# Mutational analysis of a minibinder against a bacterial histidine kinase domain

A glycine, with no side chain to cover the backbone, leaves a shallow hollow in one helix of this target, a bacterial signal transduction histidine kinase dimerisation/phosphoacceptor domain-containing protein. The starting design is an 81-residue minibinder that lies across this helix and a neighbouring one.

Target sequence: MARSFSVEDLLARRPMDESPERHALFHRLNNQLGIILAHAELLEAKVPDAMNRARAGQIVASALEAMTTAKEIRRATDSPAQSQ

Starting binder sequence: SSEELQRLLERLIEEVEAGGASSPETRDLLRQIERLLRRMNREDPPAYSEEFVEAVVAAINELARKGDAAALRRVAEVFDL

Modelled complex:
Amino acid sequence: MARSFSVEDLLARRPMDESPERHALFHRLNNQLGIILAHAELLEAKVPDAMNRARAGQIVASALEAMTTAKEIRRATDSPAQSQ
Amino acid sequence: SSEELQRLLERLIEEVEAGGASSPETRDLLRQIERLLRRMNREDPPAYSEEFVEAVVAAINELARKGDAAALRRVAEVFDL
Repeated sequence: MARSFSVEDLLARRPMDESPERHALFHRLNNQLGIILAHAELLEAKVPDAMNRARAGQIVASALEAMTTAKEIRRATDSPAQSQ
Repeated sequence: SSEELQRLLERLIEEVEAGGASSPETRDLLRQIERLLRRMNREDPPAYSEEFVEAVVAAINELARKGDAAALRRVAEVFDL
């Protein structure tokens, strides 16, 4: 329990020890979103049917929104609520 | 590596925006980007999953071939996270 109270506290930013795990999950989310975005862009570029092409475009838009949300979550967790 | 990748992507986007989708420069940039991504995928720990690399490389190649710089810019956002 004592580990992070002090030492370079910043590094121990409270460890909560789960920080690295959180970064790993975030990294995994980035990979998943990249796969989704890449396939959606490929569909949009190749599908001749206008309706299905529009659906691919909606997937692109949603994936981009998810990536923006992920950046917001990362920023929020990189500045812990313990902003006391 | 990540900085190098972003530089290559920006150069690719600029070349495509300038109308060079079929240029030798674009083809060379595509090869460099693919090689770099596959190298990063072999790092320990890997920077990206194999599925990620396959999908993103395919998308980058096709979008560059079609001259779609806006779509390339959207795909590049993945590396900014």

All structures and binding outcomes described here are computed predictions, and none is a laboratory measurement.

The binder's helix 3 runs along the target from Asn31, past the hollow at Gly34, to Lys46. The preceding loop meets target His27 and Asn31, while helix 4 reaches target Glu41, Leu64 and Met67. Every mutation is in the binder, and each variant is made from and compared with the best design so far.

## Variant 1

With Tyr48→Leu and Phe52→Ile, the modelled interface deteriorates sharply. Phe52 rests against target Asn31, Gly34 and Ile35, whereas isoleucine reaches only Ile35, perhaps because it branches too near the backbone. Loop position 48 loses a marginal contact with target Asn31, and the binder's Ala47 and Ser49 lose their backbone hydrogen bonds.

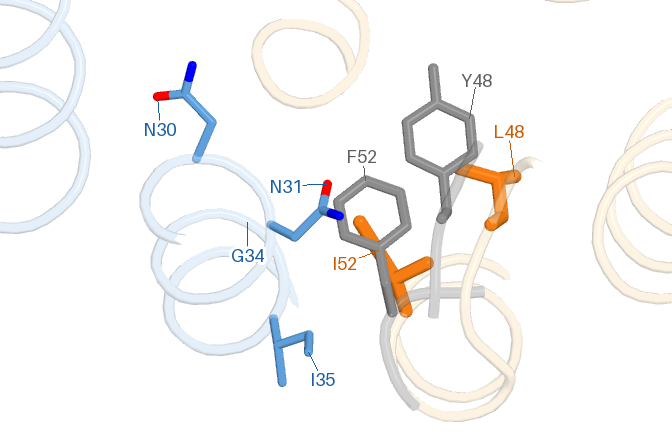
Phe52→Ile and Tyr48→Leu near target Asn31, Gly34 and Ile35, with old side chains gray, new ones orange and target residues blue. Each close-up shows one of several predicted models, with close polar atoms joined by dashes; only those that persist from model to model count as bonds in the text.

## Variant 2

Phe52→His, Ala55→Gly and Ala58→Leu give a variant far inferior by the score. It has no reliable predicted placement, so its contacts cannot be read. All three mutations lie in helix 3. Histidine is more polar than the ring it replaces, and glycine both loosens helices and removes the methyl group facing target Ile35 and His39.

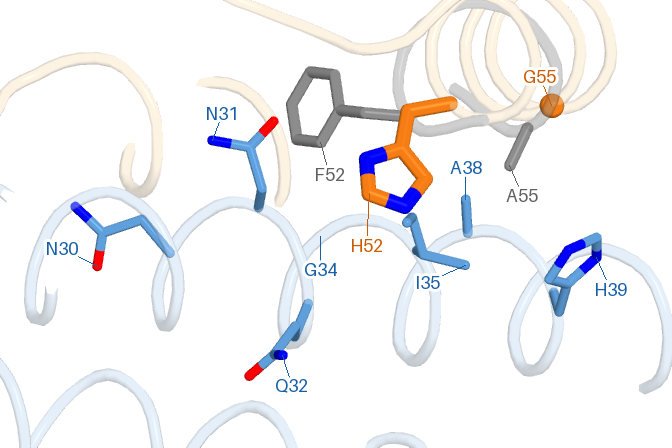
Phe52→His and Ala55→Gly laid onto the earlier design's pose, near target Gly34, Ile35 and His39.

## Variant 3

Ala55→Thr with Leu81→His leaves the modelled interface about level, and the starting design is retained. Thr55 keeps target His39 and exchanges Ile35 for Ala38. At the binder's C-terminus, histidine gives up the contacts of Leu81 with target Asn30, Met67 and Lys71. The backbone hydrogen bond from binder Ser49 also disappears. These contacts appear dispensable, unless threonine offsets their loss.

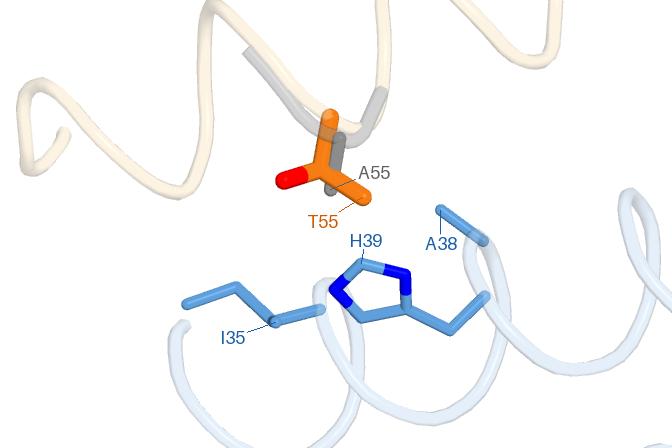
Ala55→Thr beside target Ile35, Ala38 and His39.

## Variant 4

The combination of Glu51→Asp, Phe52→Gln and Arg74→His makes the modelled interface much worse. The shorter Asp51 no longer reaches target Ile35, and Gln52 keeps Ile35 but leaves Asn31 and Gly34. In helix 4, His74 still touches target Leu64, but a hydrogen bond replaces the salt bridge to Glu41. Both nonpolar coverage and charge pairing decline, and either could matter.

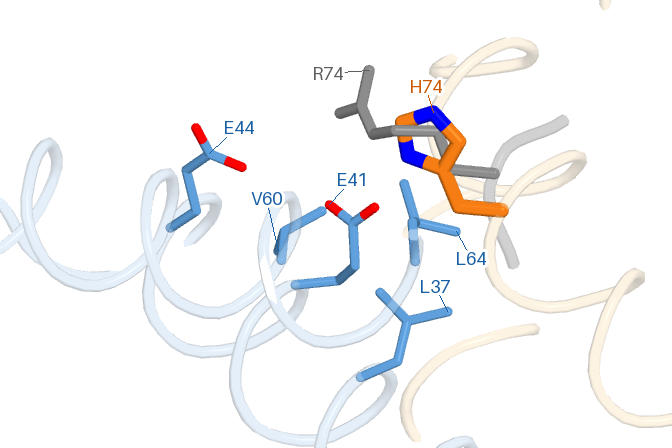
Arg74→His among target Glu41, Glu44 and Leu64.

## Variant 5

Phe52→Leu and Leu63→Tyr together cause a large deterioration in the modelled interface. Leu52 preserves all the packing partners of phenylalanine. Tyr63, further along helix 3, adds hydrogen bonds to target Glu41 and the backbone of Ala45. Meanwhile binder Ala59, Glu62 and Val78 lose contact with target Ala38, Leu42 and Met67, respectively. The bulky tyrosine may shift the helices, at a cost its new bonds do not repay.

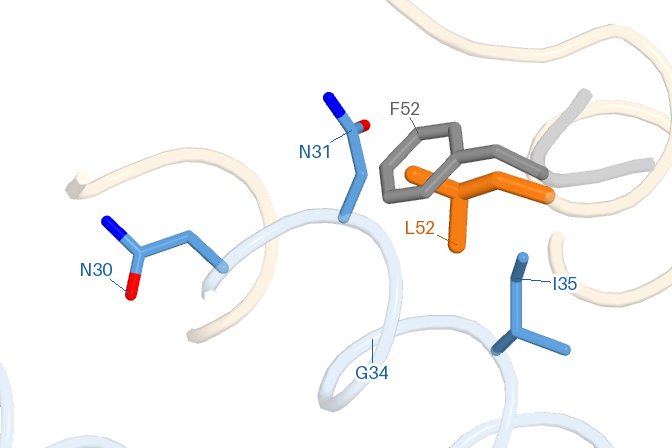
Phe52→Leu beside target Asn31, Gly34 and Ile35.

## Variant 6

A variant carrying Ala55→Leu and Glu62→Asp is markedly inferior by the score. Leu55 adds target Ala38 to its existing partners, Ile35 and His39. Asp62, one methylene shorter than glutamate, only grazes target Leu42 and loses Lys46. Lost reach at 62 and crowding at 55 are both plausible causes.

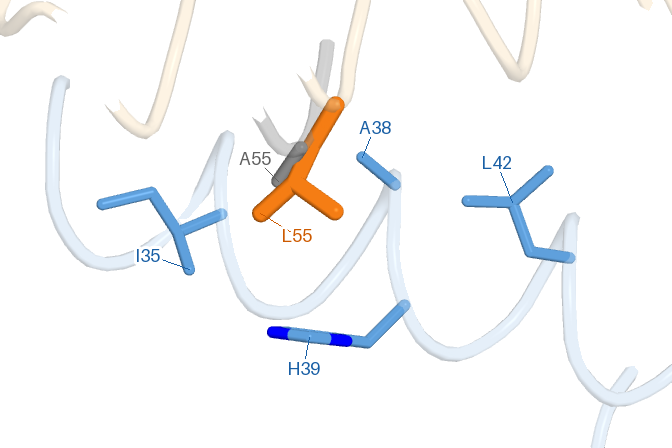
Ala55→Leu beside target Ile35, Ala38 and His39.

## Variant 7

After Ala47→Ile and Arg74→Met, the modelled interface deteriorates. Ile47 loses the loop's backbone hydrogen bond to target His27. Met74 maintains the contact with target Leu64, as the hydrocarbon stem of arginine does, but has no charge to pair with Glu41. The loss of these polar links probably explains the decline.

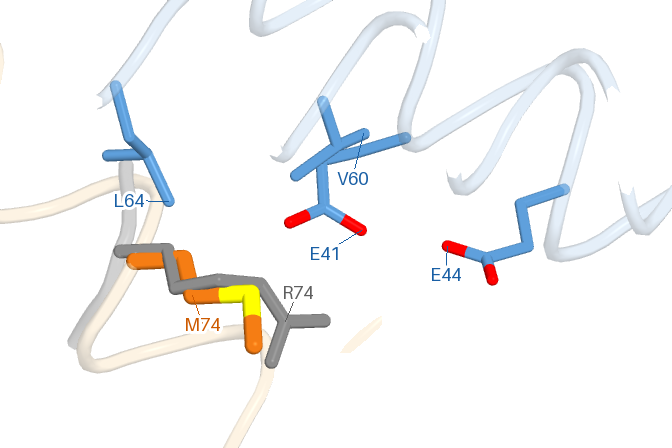
Arg74→Met near target Glu41 and Leu64.

## Variant 8

Phe52→Asn, Lys66→Trp and Leu81→Asn yield a far inferior score, and the prediction settles on no dependable arrangement. Two nonpolar side chains become small amides, including the one over target Gly34. A bulky ring also replaces the lysine that hydrogen-bonds to the backbone of target Ala45. Their separate effects are unknown.

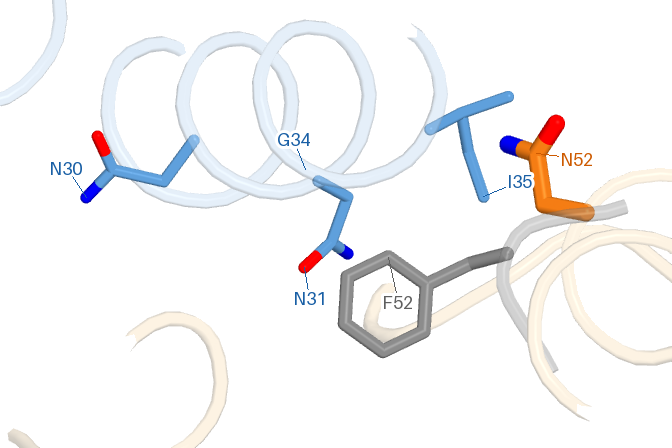
Phe52→Asn near target Asn31, Gly34 and Ile35.

## Variant 9

When Ala59→Lys is paired with Val78→Ala, the modelled interface deteriorates severely and the binder's position becomes uncertain. Ala59 normally fits against target Ala38 and Leu42, a nonpolar spot that seems poorly suited to a long, charged side chain. Alanine at 78 also offers less surface than valine to target Gly34 and Met67.

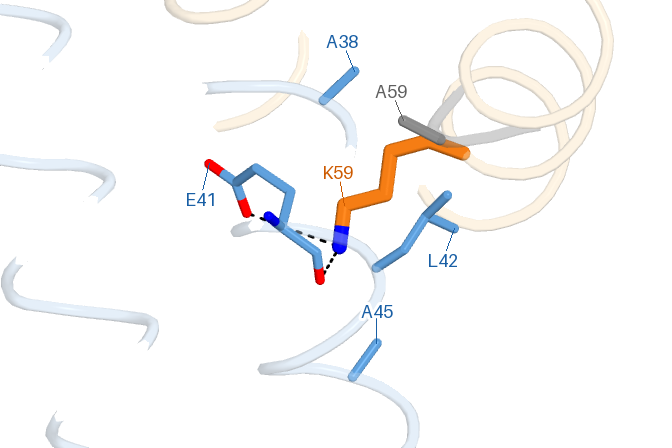
Ala59→Lys near target Ala38, Glu41 and Leu42.

## Variant 10

Ala59→Trp plus Val75→Phe is also far inferior by the score, with no trustworthy binding mode. Aromatic rings replace small side chains facing target Ala38 and Leu42 (from position 59) and Glu41 (from position 75). Both replacements are hydrophobic, which suggests that the difficulty is lack of room between the helices.

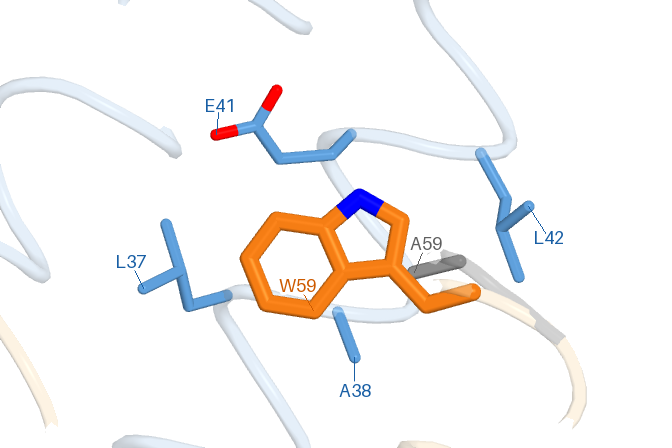
Ala59→Trp near target Ala38, Glu41 and Leu42.

## Variant 11

Introducing Val56→Glu and Arg74→Gly makes the modelled interface worse. Position 56 remains only loosely in contact, but now brings a charge near target Gly34 and Ala38. Gly74 loses both the salt bridge to target Glu41 and firm contact with Leu64. Every replacement of Arg74 so far accompanies a decline, consistent with a useful charge pair, although none is tested alone.

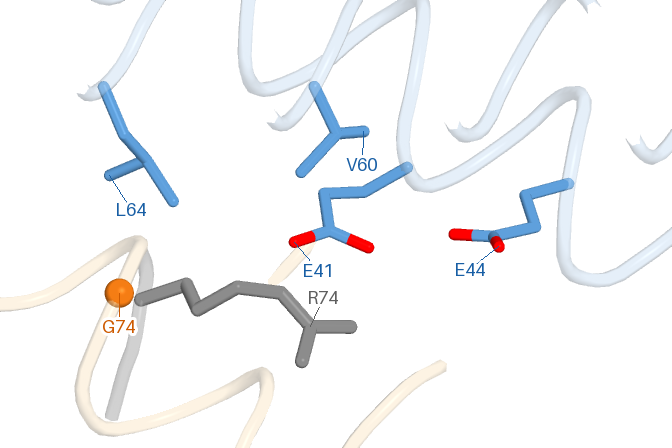
Arg74→Gly near target Glu41, Glu44 and Leu64.

## Variant 12

With Ala59→Lys, Leu63→His and Val75→Met, the score indicates a greatly inferior design, whose docking is unresolved. Positions 63 and 75 both originally lie against target Glu41, so the mutations alter one compact region. Lys59 is shared with variant 9, strengthening the suspicion that it fits badly against target Ala38 and Leu42.

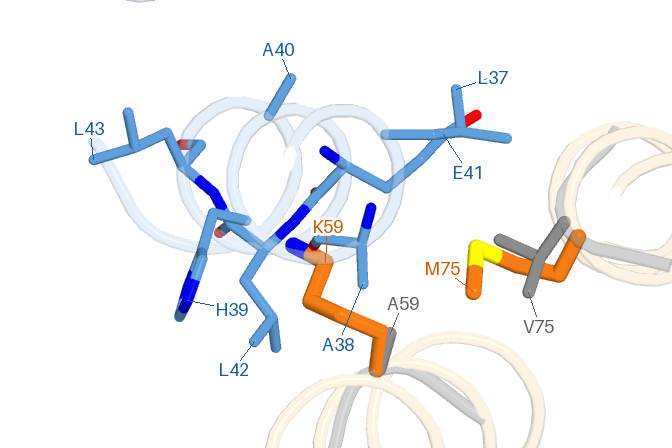
Ala59→Lys and Val75→Met laid onto the earlier design's pose, near target Ala38, Glu41 and Leu42.

## Variant 13

Ala47→Gln, Ala59→Gln and Val78→Ile produce a steep deterioration in the modelled interface, again without a credible placement. The mutations affect the loop at target His27, helix 3 at Ala38 and helix 4 at Gly34. Glutamine joins lysine and tryptophan as larger residues at 59 that accompany this result, so that position is the likeliest cause.

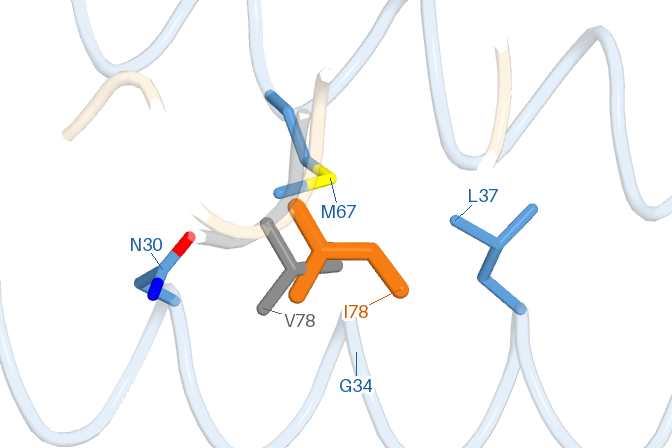
Val78→Ile near target Gly34, Leu37 and Met67.

## Variant 14

The set Ala55→Leu, Val56→Gln and Ala71→His proves much inferior by the score, and no contacts can be assigned with confidence. Each mutation enlarges a side chain: 55 at target Ile35 and His39, 56 near Gly34 and Ala38, and 71 near Glu41. The added bulk may hold the helices apart.

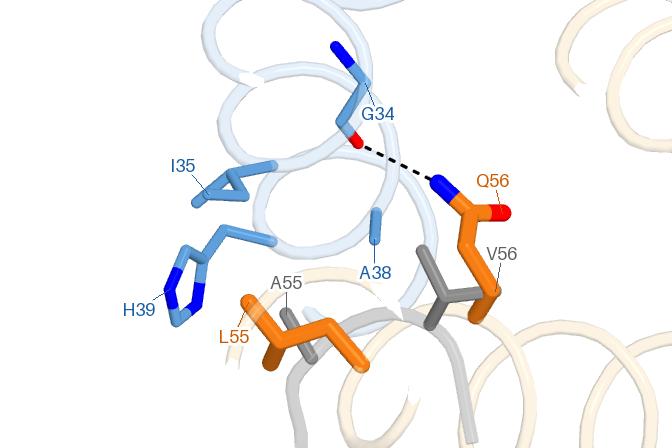
Ala55→Leu and Val56→Gln near target Gly34, Ile35, Ala38 and His39.

## Variant 15

Under Pro46→Leu, Ala47→Thr and Phe52→Tyr, the modelled interface deteriorates. Leu46, like proline, only skims target His27. Thr47 hydrogen-bonds to His27 and, through the backbone, to Asn31, while binder Ser49 loses its bond to Asn31. Tyr52 retains the partners of phenylalanine. These contacts do not clearly explain the decline.

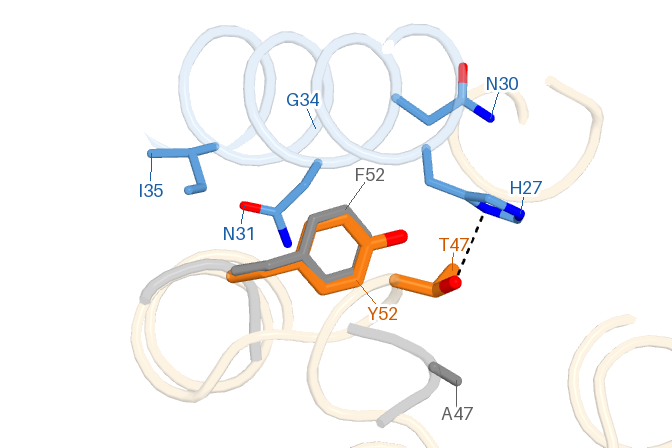
Phe52→Tyr and Ala47→Thr near target His27, Asn31, Gly34 and Ile35.

## Variant 16

Combining Phe52→Leu with Val78→Ile improves the modelled interface, and this variant replaces the starting design as the best design so far. Leu52 still covers target Asn31, Gly34 and Ile35. Ile78 keeps Gly34 and Met67 and adds Leu37, plausibly filling nonpolar space with its extra carbon. Neither mutation is isolated, but their appearance in variants 5 and 13 suggests that the accompanying mutations drive those declines.

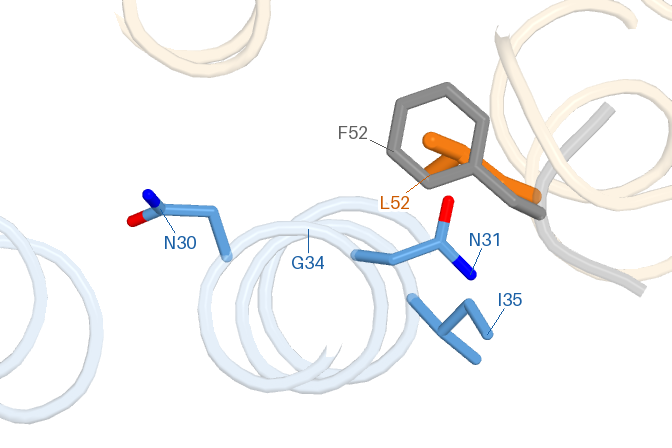
Phe52→Leu beside target Asn31, Gly34 and Ile35.

## Variant 17

Adding Pro46→Val, Ala58→Gln and Asp68→Glu gives a design superior by the score, and all three mutations are carried forward. Binder Val46 and Ala47 now both lie against target His27 and form backbone hydrogen bonds to Asn31, possibly because removing proline frees the loop. The longer Gln58 reaches target Leu42, and loop residue Glu68 reaches Ala45. The gains at both ends of the site appear to outweigh the lost hydrogen bonds to target His27 and Ala45, though no single mutation can be credited.

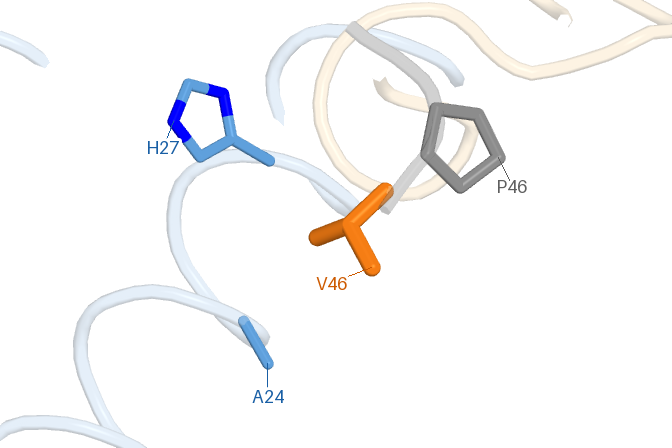
Pro46→Val near target Ala24 and His27, with the earlier binder laid onto the variant's pose.

## Variant 18

Leu52→Lys, Glu62→Asp and Leu63→Ser make the modelled interface deteriorate greatly, so they are not retained. Lys52 no longer covers target Gly34. Asp62 keeps target Leu42 but loses the salt bridge that glutamate makes with Lys46, and Ser63 lacks leucine's contacts with Glu41 and Leu42. The binder's loop also loses hydrogen bonds to target Asn31. Added charge at the hollow and shortened side chains could both contribute.

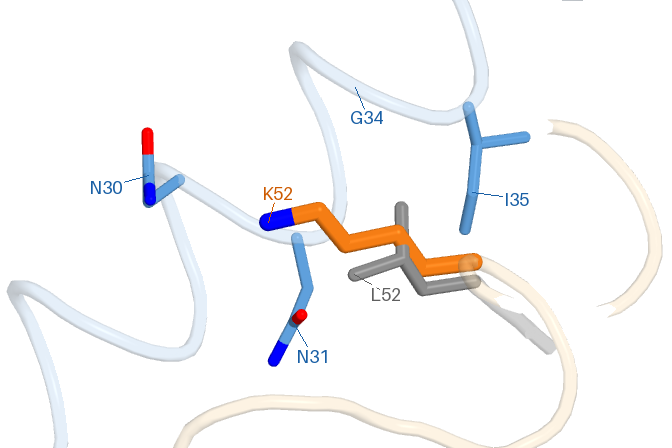
Leu52→Lys beside target Asn31, Gly34 and Ile35.

## The final design

Variant 17 is the best design overall, carrying Pro46→Val, Phe52→Leu, Ala58→Gln, Asp68→Glu and Val78→Ile. It is far superior to the starting design by the score, and its interface is predicted with confidence.

Final binder sequence: SSEELQRLLERLIEEVEAGGASSPETRDLLRQIERLLRRMNREDPVAYSEELVEAVVQAINELARKGEAAALRRVAEIFDL

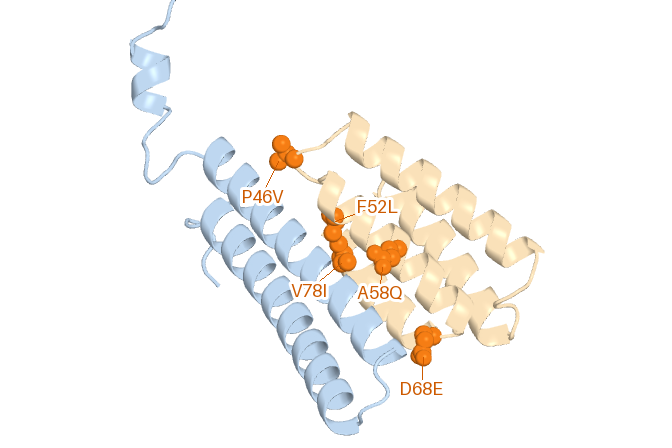
The final complex, with the target pale blue, the binder pale orange and side chains that differ from the start shown as orange spheres.

## What the predictions favor

Because mutations are always tested in groups, these preferences are inferences. The predictions favor medium-sized nonpolar side chains around target Gly34: leucine at binder position 52, which also covers Asn31 and Ile35, and isoleucine at 78, which reaches Leu37 and Met67. Where helix 3 lies closest, they favor small residues, with alanine at 59 against target Ala38 and Leu42, and alanine or perhaps threonine at 55. Leu63 and Val75 supply moderate bulk beside target Glu41.

Toward the edges, the favored side chains are long and polar. Binder Arg74 pairs with target Glu41 and Glu44, Glu62 pairs with Lys46, and Gln58 and Glu68 reach Leu42 and Ala45. The binder's loop at Val46, Ala47 and Ser49 lies along target His27 and hydrogen-bonds to Asn31.

The predictions argue against polar or charged residues at binder position 52, larger ones at 59, aromatic rings at 63 or 75, shortening Glu62 and removing the charge at 74. Extra hydrogen bonds do not appear to compensate for disturbing the close fit of the helices.